A minibinder against a glycosyltransferase subfamily 4-like domain

The starting design is a 71-residue minibinder of three helices. Its second helix lies across the target, while the first and third touch the margins of the site. The target is a glycosyltransferase subfamily 4-like N-terminal domain-containing protein from Candidatus Amesbacteria. All structures and outcomes here are computed rather than measured, and real binding may differ.

Target sequence: MKVICIDARFWGIGDTGIGRYTENLIDNLPTANNIRLILLVSAKAVTEPKLEKFEKYVIYNHPYSIASFIETHLALFKIKPDLFHATNLSVPVLWPGKIVVTIHDLIKHYSRGLANTTRHPAVYWLKYLEYLILVRLAIFRAAHIIVPANYWKDILIGKYKLDPQKVSVTYEGVFNLRG

Starting binder sequence: SDAEDIIALIKLAVAGAGSSAGALQIVQYAKAVLKALGEDDDEDDEEYEEALEKLEEMEEKYEREVRRERQ

Modelled complex:
Amino acid sequence: MKVICIDARFWGIGDTGIGRYTENLIDNLPTANNIRLILLVSAKAVTEPKLEKFEKYVIYNHPYSIASFIETHLALFKIKPDLFHATNLSVPVLWPGKIVVTIHDLIKHYSRGLANTTRHPAVYWLKYLEYLILVRLAIFRAAHIIVPANYWKDILIGKYKLDPQKVSVTYEGVFNLRG
Amino acid sequence: SDAEDIIALIKLAVAGAGSSAGALQIVQYAKAVLKALGEDDDEDDEEYEEALEKLEEMEEKYEREVRRERQ
Repeated sequence: MKVICIDARFWGIGDTGIGRYTENLIDNLPTANNIRLILLVSAKAVTEPKLEKFEKYVIYNHPYSIASFIETHLALFKIKPDLFHATNLSVPVLWPGKIVVTIHDLIKHYSRGLANTTRHPAVYWLKYLEYLILVRLAIFRAAHIIVPANYWKDILIGKYKLDPQKVSVTYEGVFNLRG
Repeated sequence: SDAEDIIALIKLAVAGAGSSAGALQIVQYAKAVLKALGEDDDEDDEEYEEALEKLEEMEEKYEREVRRERQ
């Protein structure tokens, strides 16, 4: 019996890339007798009819908070899945198991020169530094990396000198960056 | 075996997919999961390699279908 845990806290937030990705992934997941799926969900999603068939584990704190970071680690130490799928860059890096991470894009790498109308410049650079750290932690920790297009795969491998076998492309059914 | 059961499940899920893009997504996700699970040295099972080959064939099929539908 394999136990797979997926971060579904962004399910139902359909006007974001992460939200659309998460909805498409979960809506297309198969079920099997030899695979136990556990979804990390927000409290709001517990009663969602479309998620009723799934085993759920509630994370109560807001995503990206320090409390949520801790709560996610505690959840994984309790669940002890064979694989955790982090659907965003907030990767529970202190949990020692196998993690697959989806990196939706590297737009912040390219937008730093185009975003000359952001708020305060110091806030912009602090957020950019945070982003760079999260990307490196995700890459360091991941057993495997998923990206939405060959364009992002090539950029990620080139920028971080990754083994191409560590990076896979999945279509998200959204902006299709190659077609 | 686990790998064979996964392949059978993926074939069933793909048959139930509402689009070629959905089918492709399922196959590609299954490949990523199998690669992550097979990274362990204790998992040098020939079955995982065979399953990955079957998923690669399915991926090529649906990539062609998606490409055709977008033209």

On helix 2, binder Y29 sits among target L25, L29, H85 and I146 and hydrogen-bonds to H85. Binder Q25 and Q28 bond to the backbone of target Y171, while the backbones of binder A36 and L37 bond to target K98. On helix 1, binder L9 and A13 cover the target loop around P30. Each step mutates the parent sequence, the best design so far.

The binder carrying D40→E is predicted to match the parent sequence in binding. In the loop after helix 2, aspartate only grazes target K98, whereas the longer glutamate rests against it. Contacts with target Y171 appear elsewhere, but binder E39 leaves target A143. The mutation is not kept.

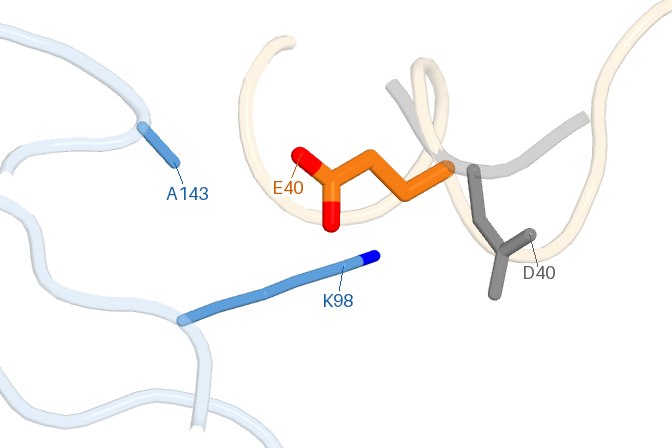
D40→E near target K98 and A143, with the old side chain gray, the new one orange and target residues blue. Throughout, dashed lines are the polar contacts of just the one model drawn; the text counts only contacts that most of the models share.

The next step, A13→L/D40→L, seems to hurt predicted binding. Binder A13 lay against target P30 and D40 near target K98, but the variant cannot be placed reliably. Leucine may crowd the proline, or the lost charge may matter; the pair does not separate these possibilities.

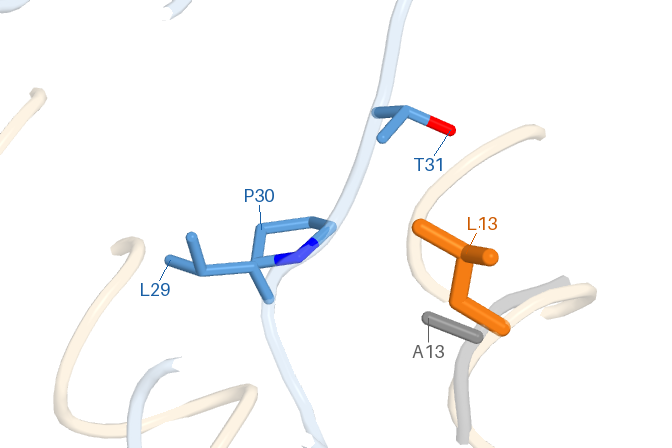
A13→L beside target L29, P30 and T31.

Swapped into the parent sequence, D2→N/L24→D impairs modelled binding. Binder D2 and L24 only brushed target K2 and Y171, respectively, and the new arrangement is uncertain. Such faint contacts explain little, though removing a charge near lysine or adding one beside an aromatic ring could be costly.

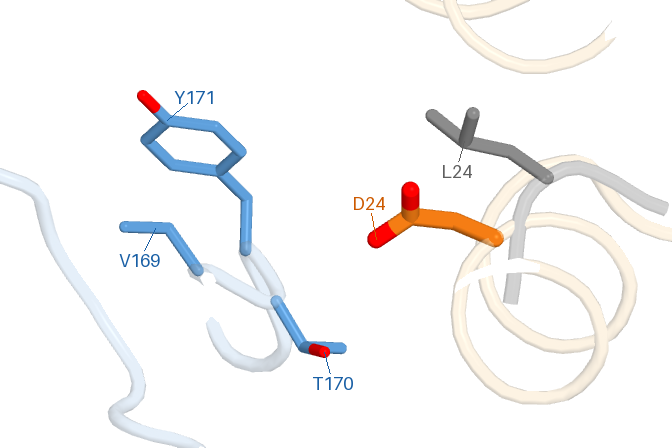
L24→D beside target V169, T170 and Y171.

The L24→Y/A36→S variant is expected to lose affinity. It enlarges a side chain at the edge of target Y171 and adds a hydroxyl where the binder backbone bonded to target K98. No dependable pose emerges, and this step cannot assign the loss to either mutation.

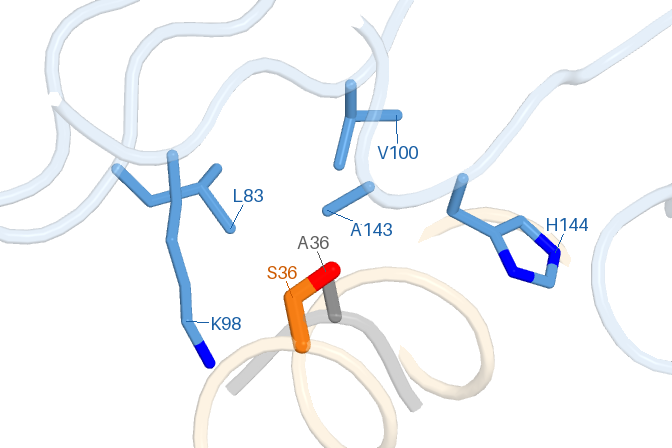
A36→S among target L83, K98, V100, A143 and H144.

If L37→H is introduced, the prediction is weaker binding. Leucine lay against target L83 while its backbone bonded to target K98. Histidine's contacts are unresolved, but its polar ring is plausibly a poorer partner for that aliphatic surface.

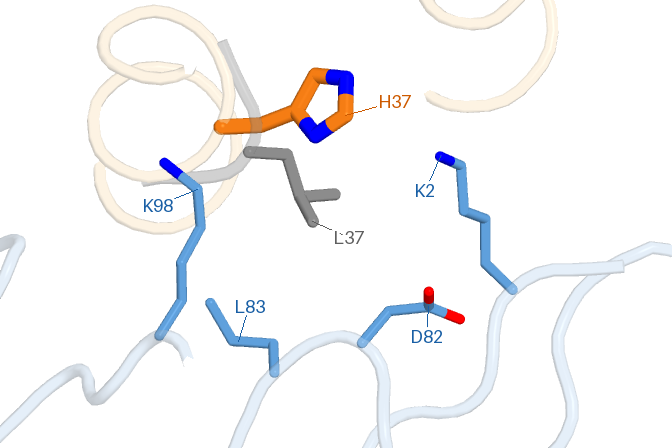
L37→H near target K2, D82, L83 and K98.

Q25→V is, by computation, probably a neutral change. Valine trades the hydrogen bond to the backbone of target Y171 for packing against target T170 and V174. Binder Q28 gains a bond to the backbone of target V169, while binder D5 releases target N34. Gains and losses appear to cancel, and the starting design remains the parent.

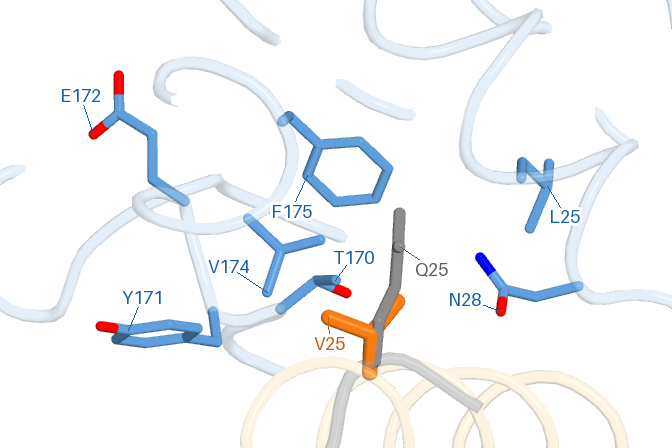
Q25→V near target T170, Y171 and V174.

Carrying A36→S alone, the binder is predicted to underperform its parent. Alanine's backbone bonded to target K98, whereas the serine variant finds no convincing placement. Serine could make the same bond, so the cost may lie in its added polarity and bulk or its weaker helix preference. It may also account for the earlier loss alongside L24→Y.

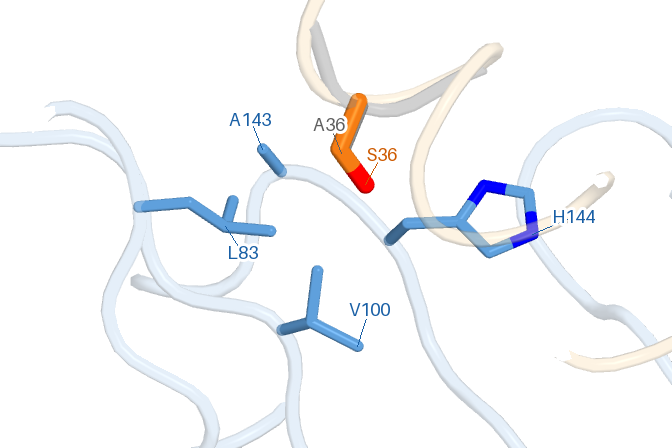
A36→S beside target L83, V100, A143 and H144.

A32→E appears to weaken binding in the prediction. Binder A32 rested on target I146, and where the glutamate would settle is unclear. A long, charged side chain probably fits badly against this hydrophobic strand residue, where it would have to shed water.

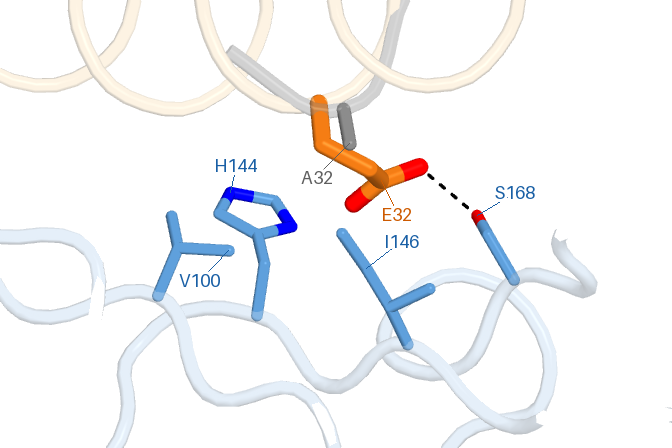
Binder A32→E near target V100, H144, I146 and S168.

Introduced into the parent sequence, G22→D boosts predicted binding. Glycine had no lasting contact, whereas aspartate meets target N28. Binder A21 also reaches target Y171, although binder L9 loses target T31. Besides adding contact, aspartate may steady the start of helix 2, where a negative charge suits the helix dipole. The mutation is carried forward.

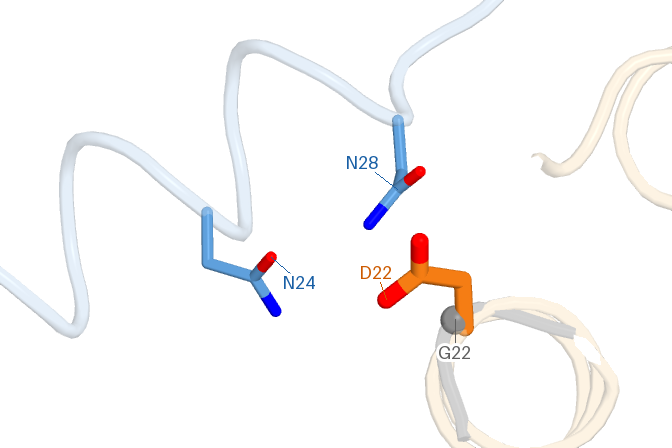
G22→D beside target N24 and N28.

The L37→P variant is expected to lose a great deal of affinity. In the new parent, leucine touches target D82 and L83 and keeps its backbone bond to target K98; with proline, no trustworthy complex is found. Proline lacks an amide hydrogen and probably distorts the helical turn that presents this backbone.

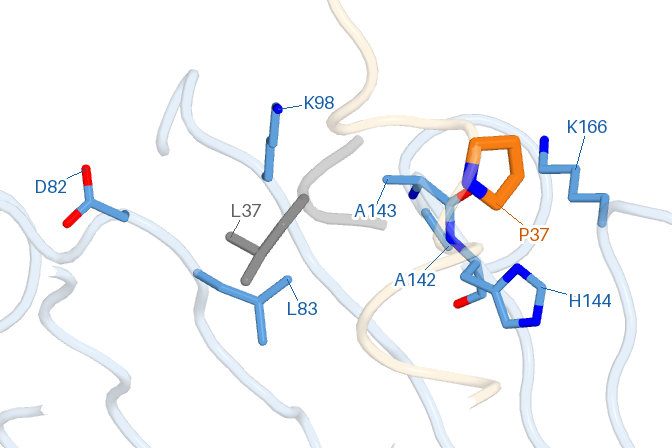
L37→P laid onto the earlier design's pose, near target D82, L83 and K98.

With Q25→F, the computed verdict is improved binding. Glutamine, which in this parent hydrogen-bonds to target N24 and N28, gives way to a ring lying against target Y21, L25 and T170. Binder L37 loses its contact with target L83. Phenylalanine seems to fill a largely hydrophobic recess that the smaller valine could not span, and it joins D22 in the parent sequence.

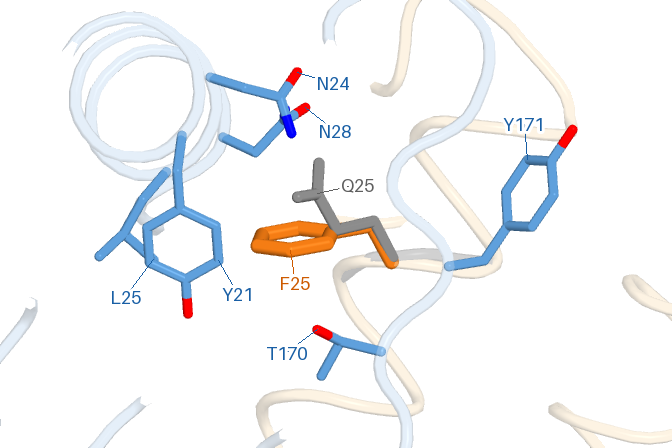
Q25→F among target Y21, N24, L25, N28 and T170.

L37→I is probably neutral for modelled binding. The side-chain contact shifts from target D82 to L83, and the backbone bond to target K98 survives. Set beside histidine and proline, this suggests that the position accepts an aliphatic residue that leaves the helix intact. The parent keeps leucine.

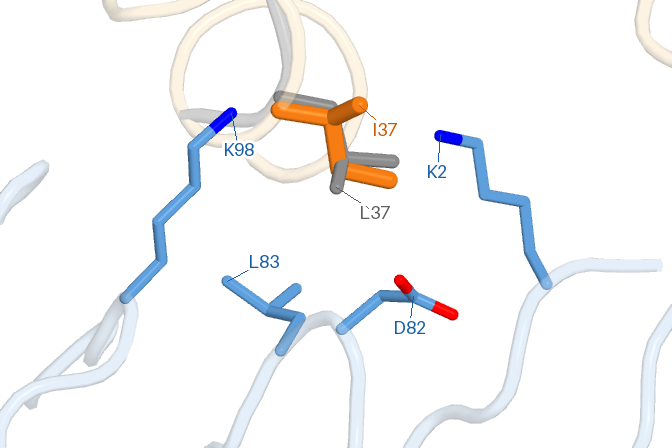
L37→I near target D82, L83 and K98.

The binder carrying F25→Y/Y29→R is predicted to fall far short of its parent. Both original rings touched target L25, and binder Y29 also engaged target H85 and I146. The variant has no reliable pose. Burying arginine in place of tyrosine is a likely cause, though the added hydroxyl at binder position 25 may contribute.

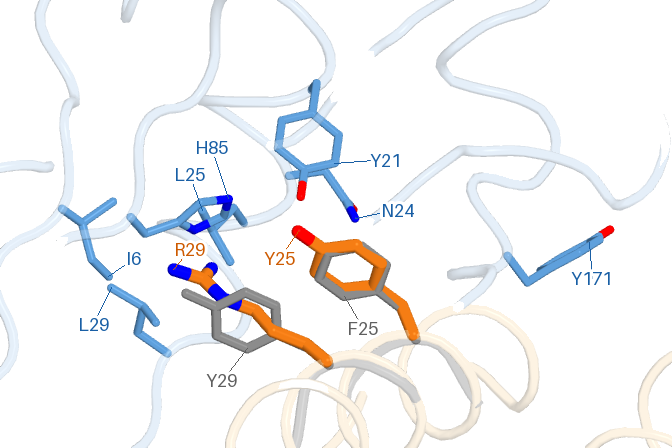
F25→Y/Y29→R laid onto the earlier design's pose, near target Y21, L25, L29 and H85.

A13→E/F25→L seems to reduce computed affinity. Glutamate still touches target P30, while leucine keeps target T170 but exchanges target Y21 and L25 for the polar N24 and N28. Gains elsewhere, including binder Y29 against target L29, do not compensate. Lost aromatic packing is a plausible reason, but a penalty from glutamate cannot be excluded.

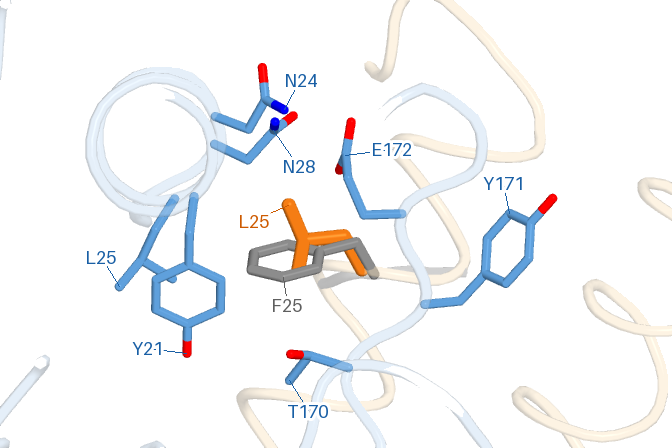
Binder F25→L among target Y21, N24, L25, N28 and T170.

Swapped into the parent sequence, L9→F/V33→L greatly strengthens predicted binding. At binder position 9, phenylalanine retains target P30, A32 and I35 and exchanges target T31 for the more hydrophobic L29. Binder L33 meets target L83, as valine did. Binder L12 now reaches target P30, binder F25 reaches target E172, and binder D5 gains a backbone hydrogen bond to target N34. The larger side chains may fill the interface more snugly, though neither can be credited alone. Both are kept.

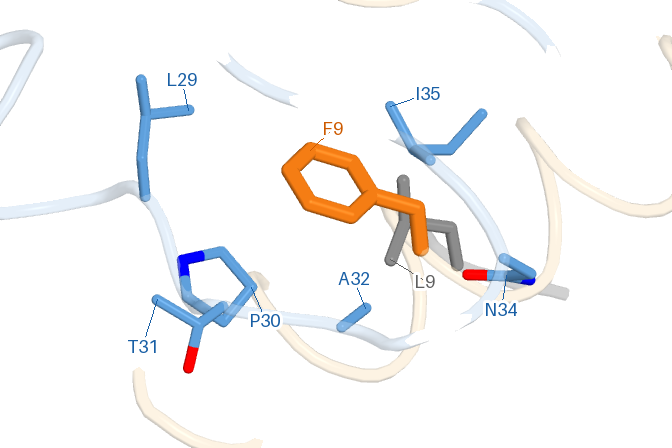
L9→F against target L29, P30, A32 and I35.

The best design overall carries L9→F/G22→D/Q25→F/V33→L and is predicted to bind far better than the starting design.

Final binder sequence: SDAEDIIAFIKLAVAGAGSSADALFIVQYAKALLKALGEDDDEDDEEYEEALEKLEEMEEKYEREVRRERQ

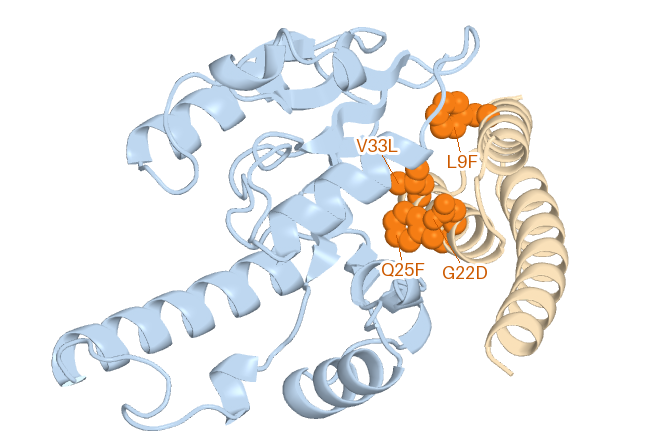
The final complex, with the target pale blue, the binder pale orange and the side chains changed by L9→F/G22→D/Q25→F/V33→L as orange spheres.

For this target, the predictions favor a binder whose second helix has an aromatic center: F25 against target Y21, L25 and T170, and Y29 against target L25, H85 and I146. They favor aspartate over glycine at binder position 22, small alanines at 32 and 36, and leucine or isoleucine at 37, where the backbone bonds to target K98. Larger hydrophobic residues at binder positions 9 and 33, tested only together, suit the target's P30 loop and L83, respectively.

The predictions disfavor glutamate at binder position 32, serine at 36, and histidine or especially proline at 37. They also caution against replacing the central aromatic residues, although that evidence comes from paired mutations. In general, they favor close, nonpolar packing along an unbroken helix, with charges kept to the rim of the interface.